Interface substitutions in an antibody Fv designed against a Helicobacter Spx/MgsR regulator

The target was a Helicobacter transcriptional regulator of the Spx/MgsR family: MEAITIYGIKTCGSVQKARKYLESKNLPHEFVDWKTTPLDSSFLEWLIGEVGIEVLLNTKGATYKKLGLKERALSPAQKQQIMLEYPLLIKRPVITYKPSSTSVMQVIVGFDESRLAEVFG

The starting design was an antibody Fv: VH: QVQLQQSGPRLVRPSQTLSLTCAISGDSITNRGHSWSWIRQSPSRGLEWLGRTHYISRWFDDYAVSVKSRITVNPDTSRNQFTLQLNSVTPEDTALYYCARVFRDTELLSHYFDYWGQGTLVTVSS VL: QSALTQPASVSGSPGQSITISCTGTSSNVGGANFVSWYQQHPDKAPKVLLYEVNERASGVSSRFSGSKSGNTASLTISGLQAEDQADYHCSSFVVFKNFVFGGGTKLTVL

Predicted complex (target, then binder):
């Protein structure tokens, strides 16, 4: 298991839980804070391709509500644009990793302990 | 301190292109916490937002529906400036034109114009 | 034809409080918290007073306050001073529709 990276907001509870989970398994990781490191558009396109835009879009958070998005019919392109402009609209954490067997980057979205146990042990 | 300095012609003939430049000092046009807008003011319409350009890993442009078919806002990173081009002008495009910075915090929940250029009165007349 | 409706003029005496309204729709003022207010003296560019309905910009006196109820945002100026005589503009931001402005309000201090 190589090249583990956690993306999100440093103070987010789900992000902290994911980091503590990996630490408990002695699995080193990098952390990328979206408040200080802008989301790359190519990376977001890759994420959407891997998990789907509806999985990535955080519709339950304060940012979605404050932007008035609940009653709007946004296109997939518009959703992609607002996630780039407002990274807090992206579900956290986003965890990327390379399994030793394939060396192909994989992704997990959100803190899901059973999924983390399945992947990381 | 941030300053926005405008330049460009003050008289434009109908059907021609209105072109204005806004030079930025004290900030970078690629600062992802900000976006860069053109706004105009006339007695009949008051303040009217026209369009913006914004860099977040790539350039985004947005334009007001009223001018969308005729407007371009172009960034120039090497000169740290951005331009307004408004094609096919009519006398109704006569206005006082401003460039302005939109402030956005790291949480991206604030959207207001915190710095404005000095204004350029553009007359569209034969 | 302004997207947001403001009274054309208001007046008050020094020391009084005045309120300027800014009425939009559920899609701009009612549905979002991105209302801002600008003060504009003659021959000057606008200067931001308030953003996010009720947050004061840096260096703005606490005499300026803001609120929103339904589709109407309000700017209140307490302890009115001669220097407050100016034009006042409200603005709303909506994602993908971007900025819209009110028609402006001329405040006269009598």
């Amino acid at each position: 298991m190589e090249a583990i990276t956690i993306y999100g907001i440093k103070t987010c509870g789900s992000v902290q839980k994911a980091r503590k989970y990996l630490e408990s398994k002695n699995l080193p990781h990098e952390f990328v804070d979206w408040k200080t490191t802008p989301l790359d558009s190519s990376f977001l396109e890759w994420l959407i391709g891997e998990v789907g835009i509806e999985v990535l879009l955080n519709t339950k958070g304060a940012t979605y509500k404050k932007l008035g998005l609940k009653e709007r019919a946004l296109s997939p392109a518009q959703k992609q644009q607002i996630m780039l402009e407002y990274p807090l609209l992206i579900k956290r954490p986003v965890i990327t990793y390379k399994p030793s067997s394939t060396s192909v980057m994989q992704v997990i979205v959100g803190f899901d302990e059973s999924r983390l146990a399945e992947v990381f042990g | 301190q941030v300053q926005l300095q405008q330049s460009g012609p003050r008289l434009v003939r109908p059907s021609q292109t209105l072109s204005l430049t806004c030079a930025i000092s004290g900030d970078s046009i690629t600062n992802r916490g900000h976006s860069w807008s053109w706004i105009r003011q006339s007695p009949s319409r008051g303040l009217e937002w026209l369009g913006r350009t914004h860099y977040i890993s790539r350039w985004f442009d947005d334009y007001a529906v009223s001018v969308k078919s005729r407007i371009t806002v172009n960034p120039d990173t090497s000169r740290n400036q951005f331009t307004l081009q408004l094609n096919s002008v009519t006398p109704e495009d006569t206005a006082l034109y401003y460039c302005a910075r939109v402030f956005r915090d790291t949480e991206l929940l604030s959207h207001y114009f915190d710095y404005w250029g000095q204004g350029t009165l553009v007359t569209v007349s034969s | 034809q302004s997207a947001l409706t403001q009274p054309a003029s208001v007046s008050g005496s020094p020391g009084q409080s005045i309120t300027i309204s800014c009425t939009g729709t559920s899609s701009n003022v009612g549905g979002a918290n991105f209302v801002s207010w600008y003060q504009q003296h003659p021959d000057k560019a606008p200067k931001v007073l308030l953003y996010e309905v009720n947050e004061r910009a840096s260096g703005v006196s606490s005499r300026f306050s803001g609120s929103k109820s339904g589709n109407t945002a309000s700017l209140t100026i307490s302890g009115l001073q001669a220097e407050d005589q100016a034009d006042y503009h409200c603005s709303s931001f909506v994602v993908f529709k971007n900025f819209v402005f009110g028609g402006g309000t001329k405040l006269t201090v009598l």

The site combined a lysine-rich stretch around Lys66, a helical face from Gln78 to Glu85 with the adjoining Tyr86, and the segment from Lys35 to Ser41. Binder residues are marked HC (heavy chain) or LC (light chain) and numbered sequentially along each chain; unmarked residues belong to the target. All structures and effects on binding were computed, and none was measured.

1. The first trial changed HC leucine 108 to histidine and HC phenylalanine 113 to methionine, both in CDR-H3. The leucine lay against Tyr86, while the phenylalanine had no stable target contact. This variant was predicted to bind much like the starting design, which remained the incumbent. HC His108 hydrogen-bonded to Lys66 through its own backbone, perhaps offsetting the lost packing, and HC Met113 stayed unengaged.

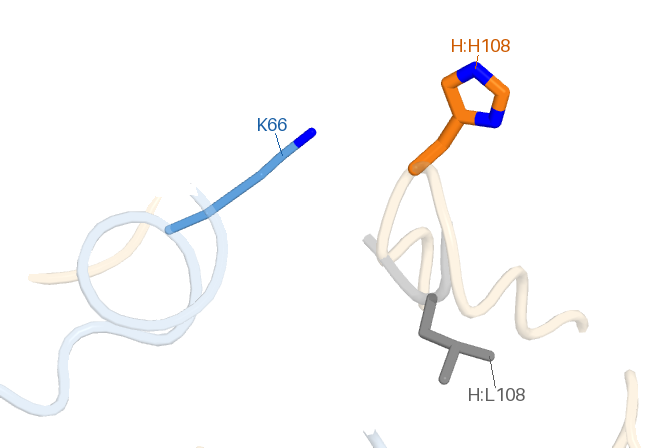
HC leucine 108 to histidine near Lys66, with the old binder superposed on the new pose, the old side chain gray, the new one orange and the target blue. The close-ups each come from a single predicted structure, whose polar contacts are dashed; the text goes by what most predictions agree on, which may be fewer bonds.

2. HC isoleucine 56 to arginine (CDR-H2) was paired with LC alanine 32 to aspartate (CDR-L1). Only the isoleucine had consistently touched the target, at Glu85. The net result was far poorer predicted binding. The complex could not be modelled reliably, so no contacts explained the loss or implicated either substitution.

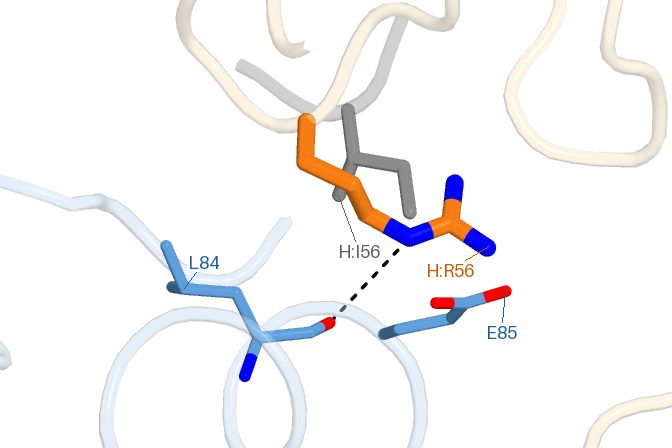
HC isoleucine 56 to arginine, with Leu84 and Glu85.

3. HC phenylalanine 60 to methionine replaced a CDR-H2 ring resting on Gln81 and Leu84. The expected effect was binding neither stronger nor weaker. Methionine kept only Gln81, but HC His54 now met Glu85 and HC Glu107 met Leu88, which may have compensated.

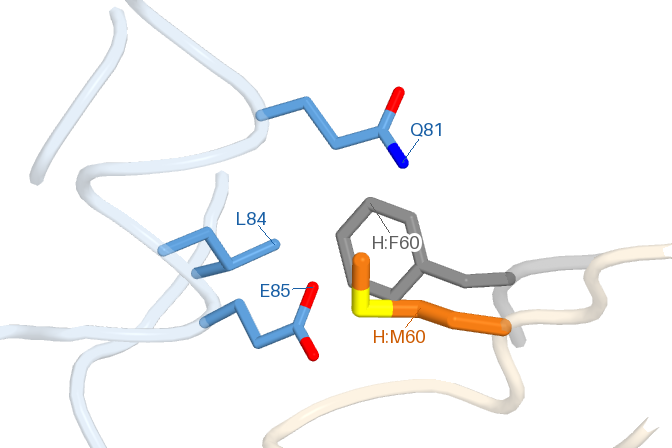
HC phenylalanine 60 to methionine, with Gln81, Leu84 and Glu85.

4. LC phenylalanine 34 to arginine altered a CDR-L1 residue seated against Lys66 and Leu67. For predicted binding, the substitution was harmful. Arginine only grazed Lys66, and the salt bridge from LC Glu52 to that lysine disappeared. A positive charge probably suited this spot less than a ring able to cover leucine and the lysine's hydrocarbon stem.

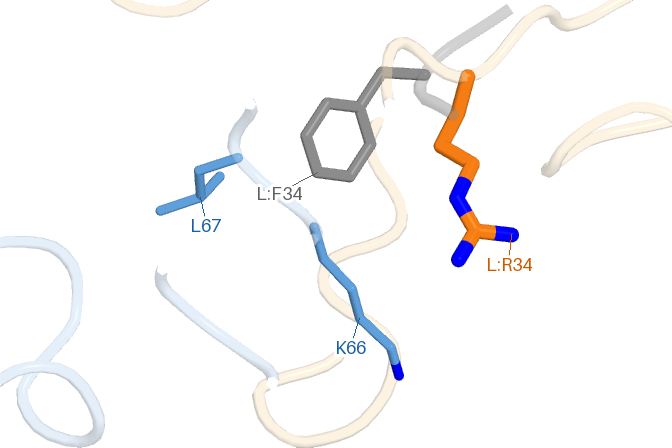
LC phenylalanine 34 to arginine, with Lys66 and Leu67.

5. HC histidine 54 to leucine changed a CDR-H2 residue with no lasting target contact. The outcome was a gain in predicted binding, and the variant became the incumbent. HC Leu54 settled against Glu85, plausibly because an aliphatic side chain could fit along the glutamate's methylene groups while leaving its charge available.

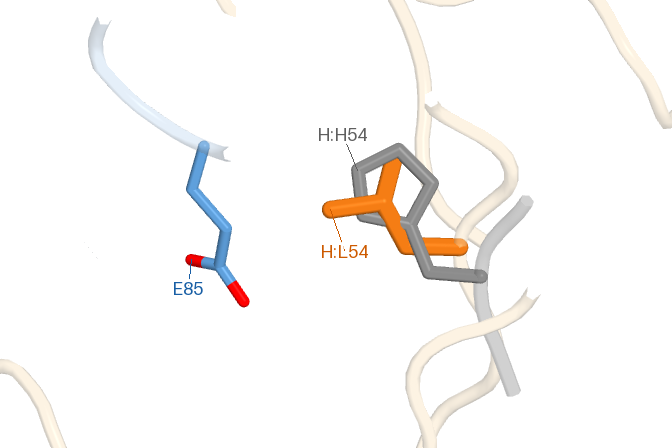
HC histidine 54 to leucine, with Glu85.

6. HC phenylalanine 113 to isoleucine accompanied LC glycine 31 to arginine (CDR-L1); neither original residue steadily engaged the target. This variant was predicted to bind better, and both substitutions were carried forward. LC Arg31 formed a salt bridge with Glu71, hydrogen-bonded to the Lys65 backbone and lay along Lys66 and Gly68, although LC Glu52 lost its bridge to Lys66 and LC Phe96 left Gln81. HC Ile113 gained no contact, making the arginine's reach the likelier explanation, but the two were not tested separately.

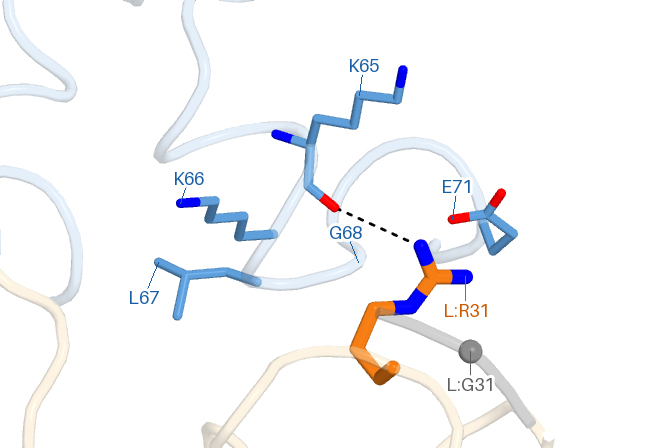
LC glycine 31 to arginine, with Lys65, Lys66, Gly68 and Glu71.

7. HC serine 57 to tyrosine (CDR-H2) was combined with LC alanine 32 to tryptophan. In the incumbent, the serine hydrogen-bonded to the backbones of Leu39 and Ser41 and touched Asp40, while the alanine met Lys66. Binding was expected to become far weaker. The tyrosine bonded to the Pro38 backbone instead, and the tryptophan covered Lys66 and Gly68, both of which LC Arg31 lost. The indole may have crowded out the arginine, although the tyrosine could also have contributed.

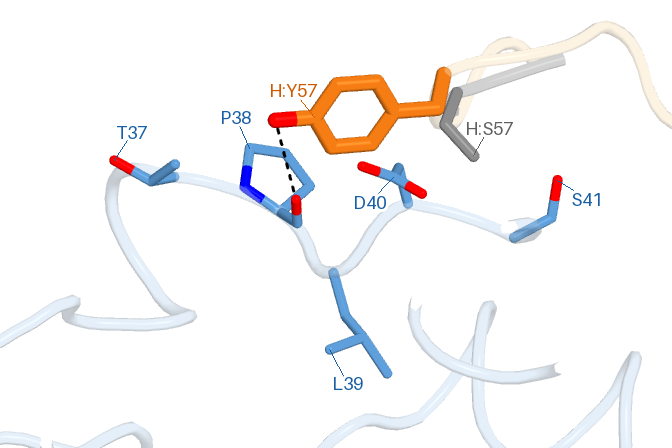
HC serine 57 to tyrosine, with Pro38, Leu39, Asp40 and Ser41.

8. LC phenylalanine 34 to tyrosine added a hydroxyl to a ring that now rested on Leu67. For modelled binding, this was essentially inconsequential. Tyrosine only brushed Lys66 and Leu67, suggesting that an uncharged aromatic residue was acceptable here even without close packing.

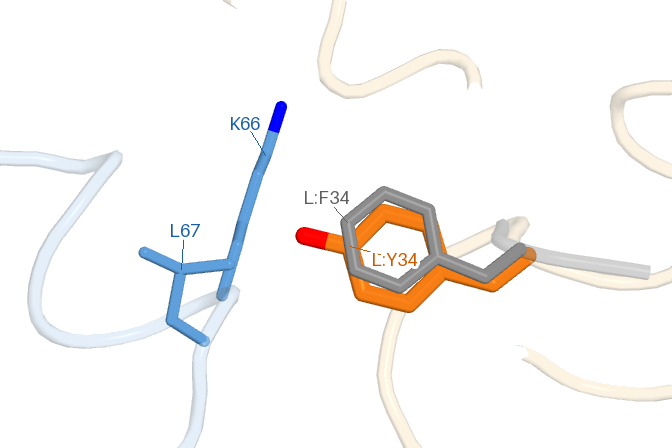
LC phenylalanine 34 to tyrosine, with Lys66 and Leu67.

9. HC arginine 52 to tyrosine (CDR-H2) and LC arginine 31 to aspartate replaced the salt-bridge partners of Glu85 and Glu71, respectively. The outcome was a loss of predicted binding. HC Tyr52 hydrogen-bonded to Glu85, but LC Asp31 scarcely reached Lys65, and HC contacts with Ser41 and Gln81 lapsed. A short acid probably could not replace the LC arginine, though its share of the loss was unresolved.

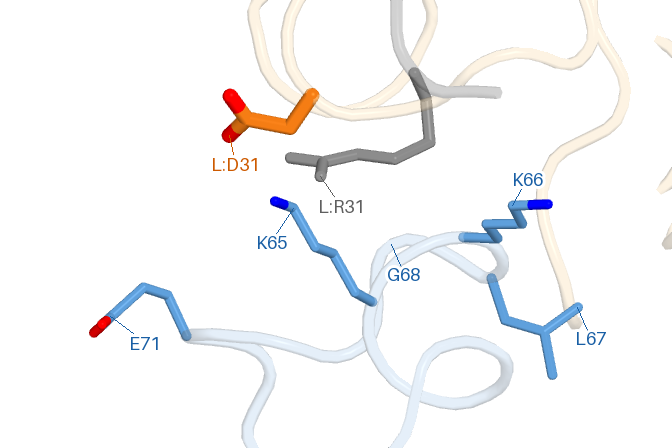
LC arginine 31 to aspartate, with Lys65, Lys66, Gly68 and Glu71.

10. HC arginine 52 to tryptophan was tested with LC phenylalanine 96 to leucine (CDR-L3). The arginine had paired with Glu85, and the phenylalanine had sat among Leu74, Gln78 and Ile82. The variant was predicted to bind about as well as the incumbent. Tryptophan skimmed Gln81 and Glu85, leucine fitted against Gln78, Gln81 and Ile82, and LC Arg31 gained hydrogen bonds to the backbones of Gly68 and Lys70. The Glu85 salt bridge thus appeared dispensable in this combination.

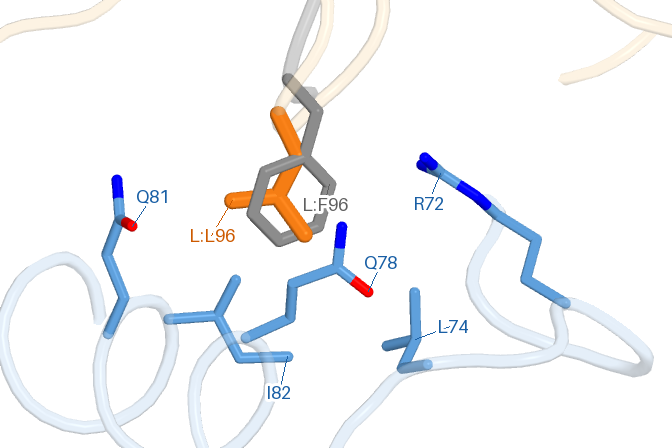
LC phenylalanine 96 to leucine, with Leu74, Gln78, Gln81 and Ile82.

11. The same residues, starting from the same contacts, were changed again: HC arginine 52 to serine and LC phenylalanine 96 to tyrosine. Overall, computed binding was much poorer. Serine made no stable contact, HC Leu54 lost Glu85, and tyrosine lay against Arg72, away from the Ile82 patch. Serine may have been too small to support its neighbours, or the tyrosine hydroxyl too polar for that patch, or both.

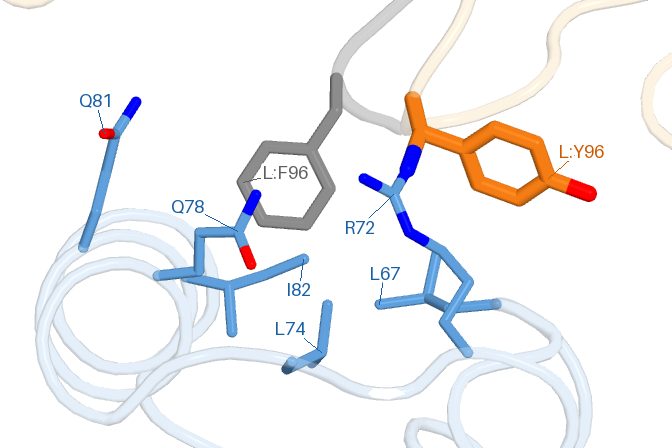
LC phenylalanine 96 to tyrosine, with Arg72, Leu74, Gln78 and Ile82.

12. HC serine 57 to arginine was joined by HC arginine 104 to histidine (CDR-H3). Both original residues hydrogen-bonded to target backbone, the former at Leu39 and Ser41, the latter at Glu85. Binding was expected to be neither appreciably stronger nor weaker. HC His104 bonded to Glu85 and touched Tyr86, while LC Arg31 exchanged its Lys66 contact and Glu71 bridge for Lys70 and Arg72. HC Arg57 made the same contacts as the tyrosine in trial 7, hinting that the tryptophan had been the greater liability there.

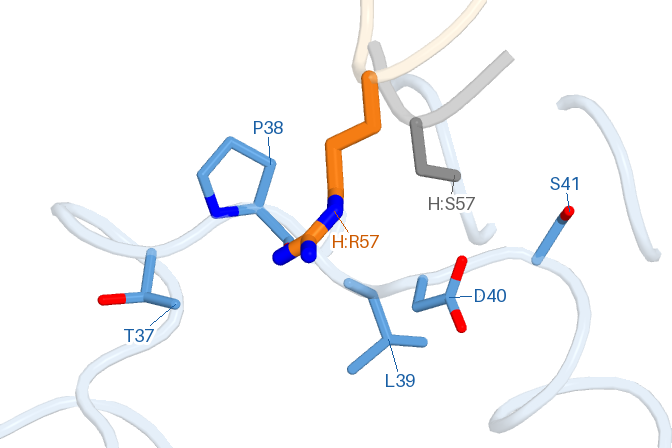
HC serine 57 to arginine, with Pro38, Leu39, Asp40 and Ser41.

13. HC phenylalanine 60 to leucine was paired with LC lysine 97 to threonine (CDR-L3). The ring had touched Gln81 and Leu84, whereas the lysine had no regular target partner. For predicted binding the pair was beneficial, and it entered the incumbent. HC Leu60 kept both contacts and added Glu85, which HC Ile56 relinquished, and LC Val95 gained Ile82. Branched leucine may have fitted the helix better than phenylalanine or methionine, although an indirect contribution from LC Thr97, itself unengaged, remained possible.

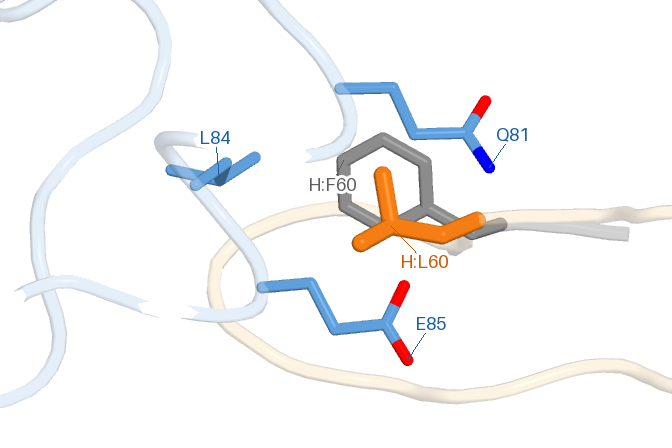
HC phenylalanine 60 to leucine, with Gln81, Leu84 and Glu85.

14. HC arginine 32 to isoleucine (CDR-H1) accompanied LC arginine 31 to glutamate. The HC arginine had touched Pro38 and bonded to the Thr36 backbone; the LC arginine had engaged Lys66, Gly68 and Glu71. The result was a decline in modelled binding. Isoleucine retained only Pro38, and glutamate found no stable partner. As in trial 9, repulsion from Glu71 was a plausible cause that could not be separated from the accompanying substitution.

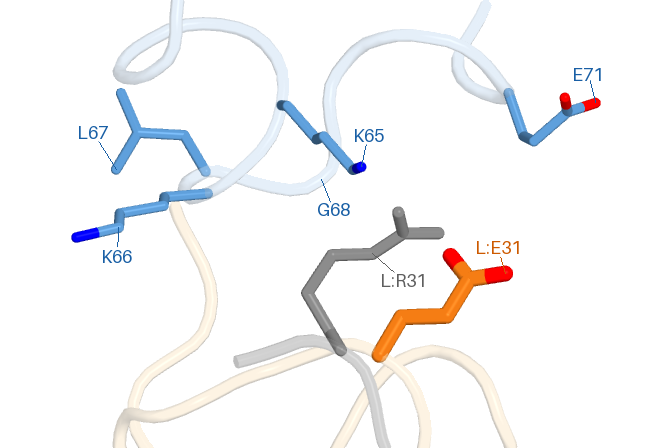
LC arginine 31 to glutamate, with Lys66, Gly68 and Glu71.

15. HC threonine 106 to leucine altered a CDR-H3 residue lying against Tyr86. This variant was predicted to bind little differently, and the incumbent stood. Leucine made only glancing contacts with Trp34, Lys35, Glu85, Pro87 and Leu88. LC Arg31 lost its Glu71 bridge, but new hydrogen bonds to the backbones of Trp34 and Gly68 may have balanced the losses.

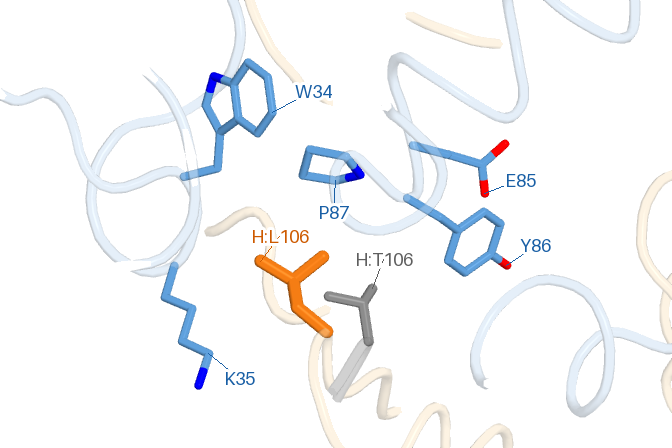
HC threonine 106 to leucine, with Trp34, Lys35, Glu85, Tyr86 and Pro87.

The best design came from trial 13 and was predicted to bind far better than the start. It carried HC Leu54, HC Leu60, HC Ile113, LC Arg31 and LC Thr97: VH: QVQLQQSGPRLVRPSQTLSLTCAISGDSITNRGHSWSWIRQSPSRGLEWLGRTLYISRWLDDYAVSVKSRITVNPDTSRNQFTLQLNSVTPEDTALYYCARVFRDTELLSHYIDYWGQGTLVTVSS VL: QSALTQPASVSGSPGQSITISCTGTSSNVGRANFVSWYQQHPDKAPKVLLYEVNERASGVSSRFSGSKSGNTASLTISGLQAEDQADYHCSSFVVFTNFVFGGGTKLTVL

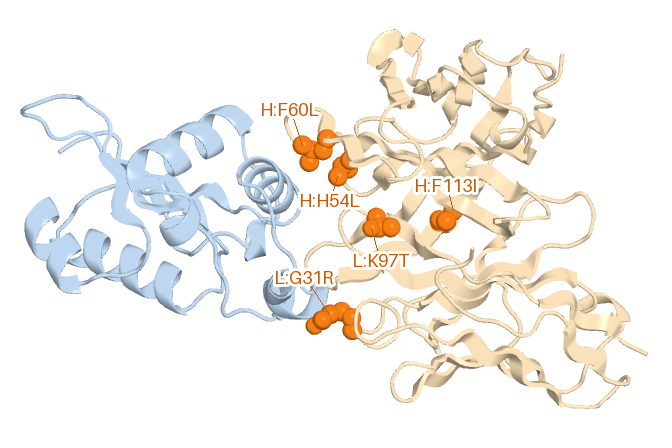
The final complex, with the target pale blue, the binder pale orange and side chains differing from the start as orange spheres.

Taken together, the predictions favored aliphatic packing on the helix around Glu85, through HC Leu54, the only gain isolated to one substitution, and probably HC Leu60. In the light chain they favored a long, positive side chain at LC 31, although its Glu71 salt bridge was not essential, an uncharged ring at LC 34 beside Leu67, and phenylalanine or leucine at LC 96 against Ile82. HC Leu109 and HC His111 also held Tyr86 in the final model but were never varied, while HC 57, HC 104, HC 106 and HC 108 each tolerated a replacement. The predictions disfavored arginine at LC 34 and, on the evidence of paired substitutions only, acids at LC 31, aspartate or tryptophan at LC 32, tyrosine at LC 96 or HC 57, serine at HC 52 and arginine at HC 56.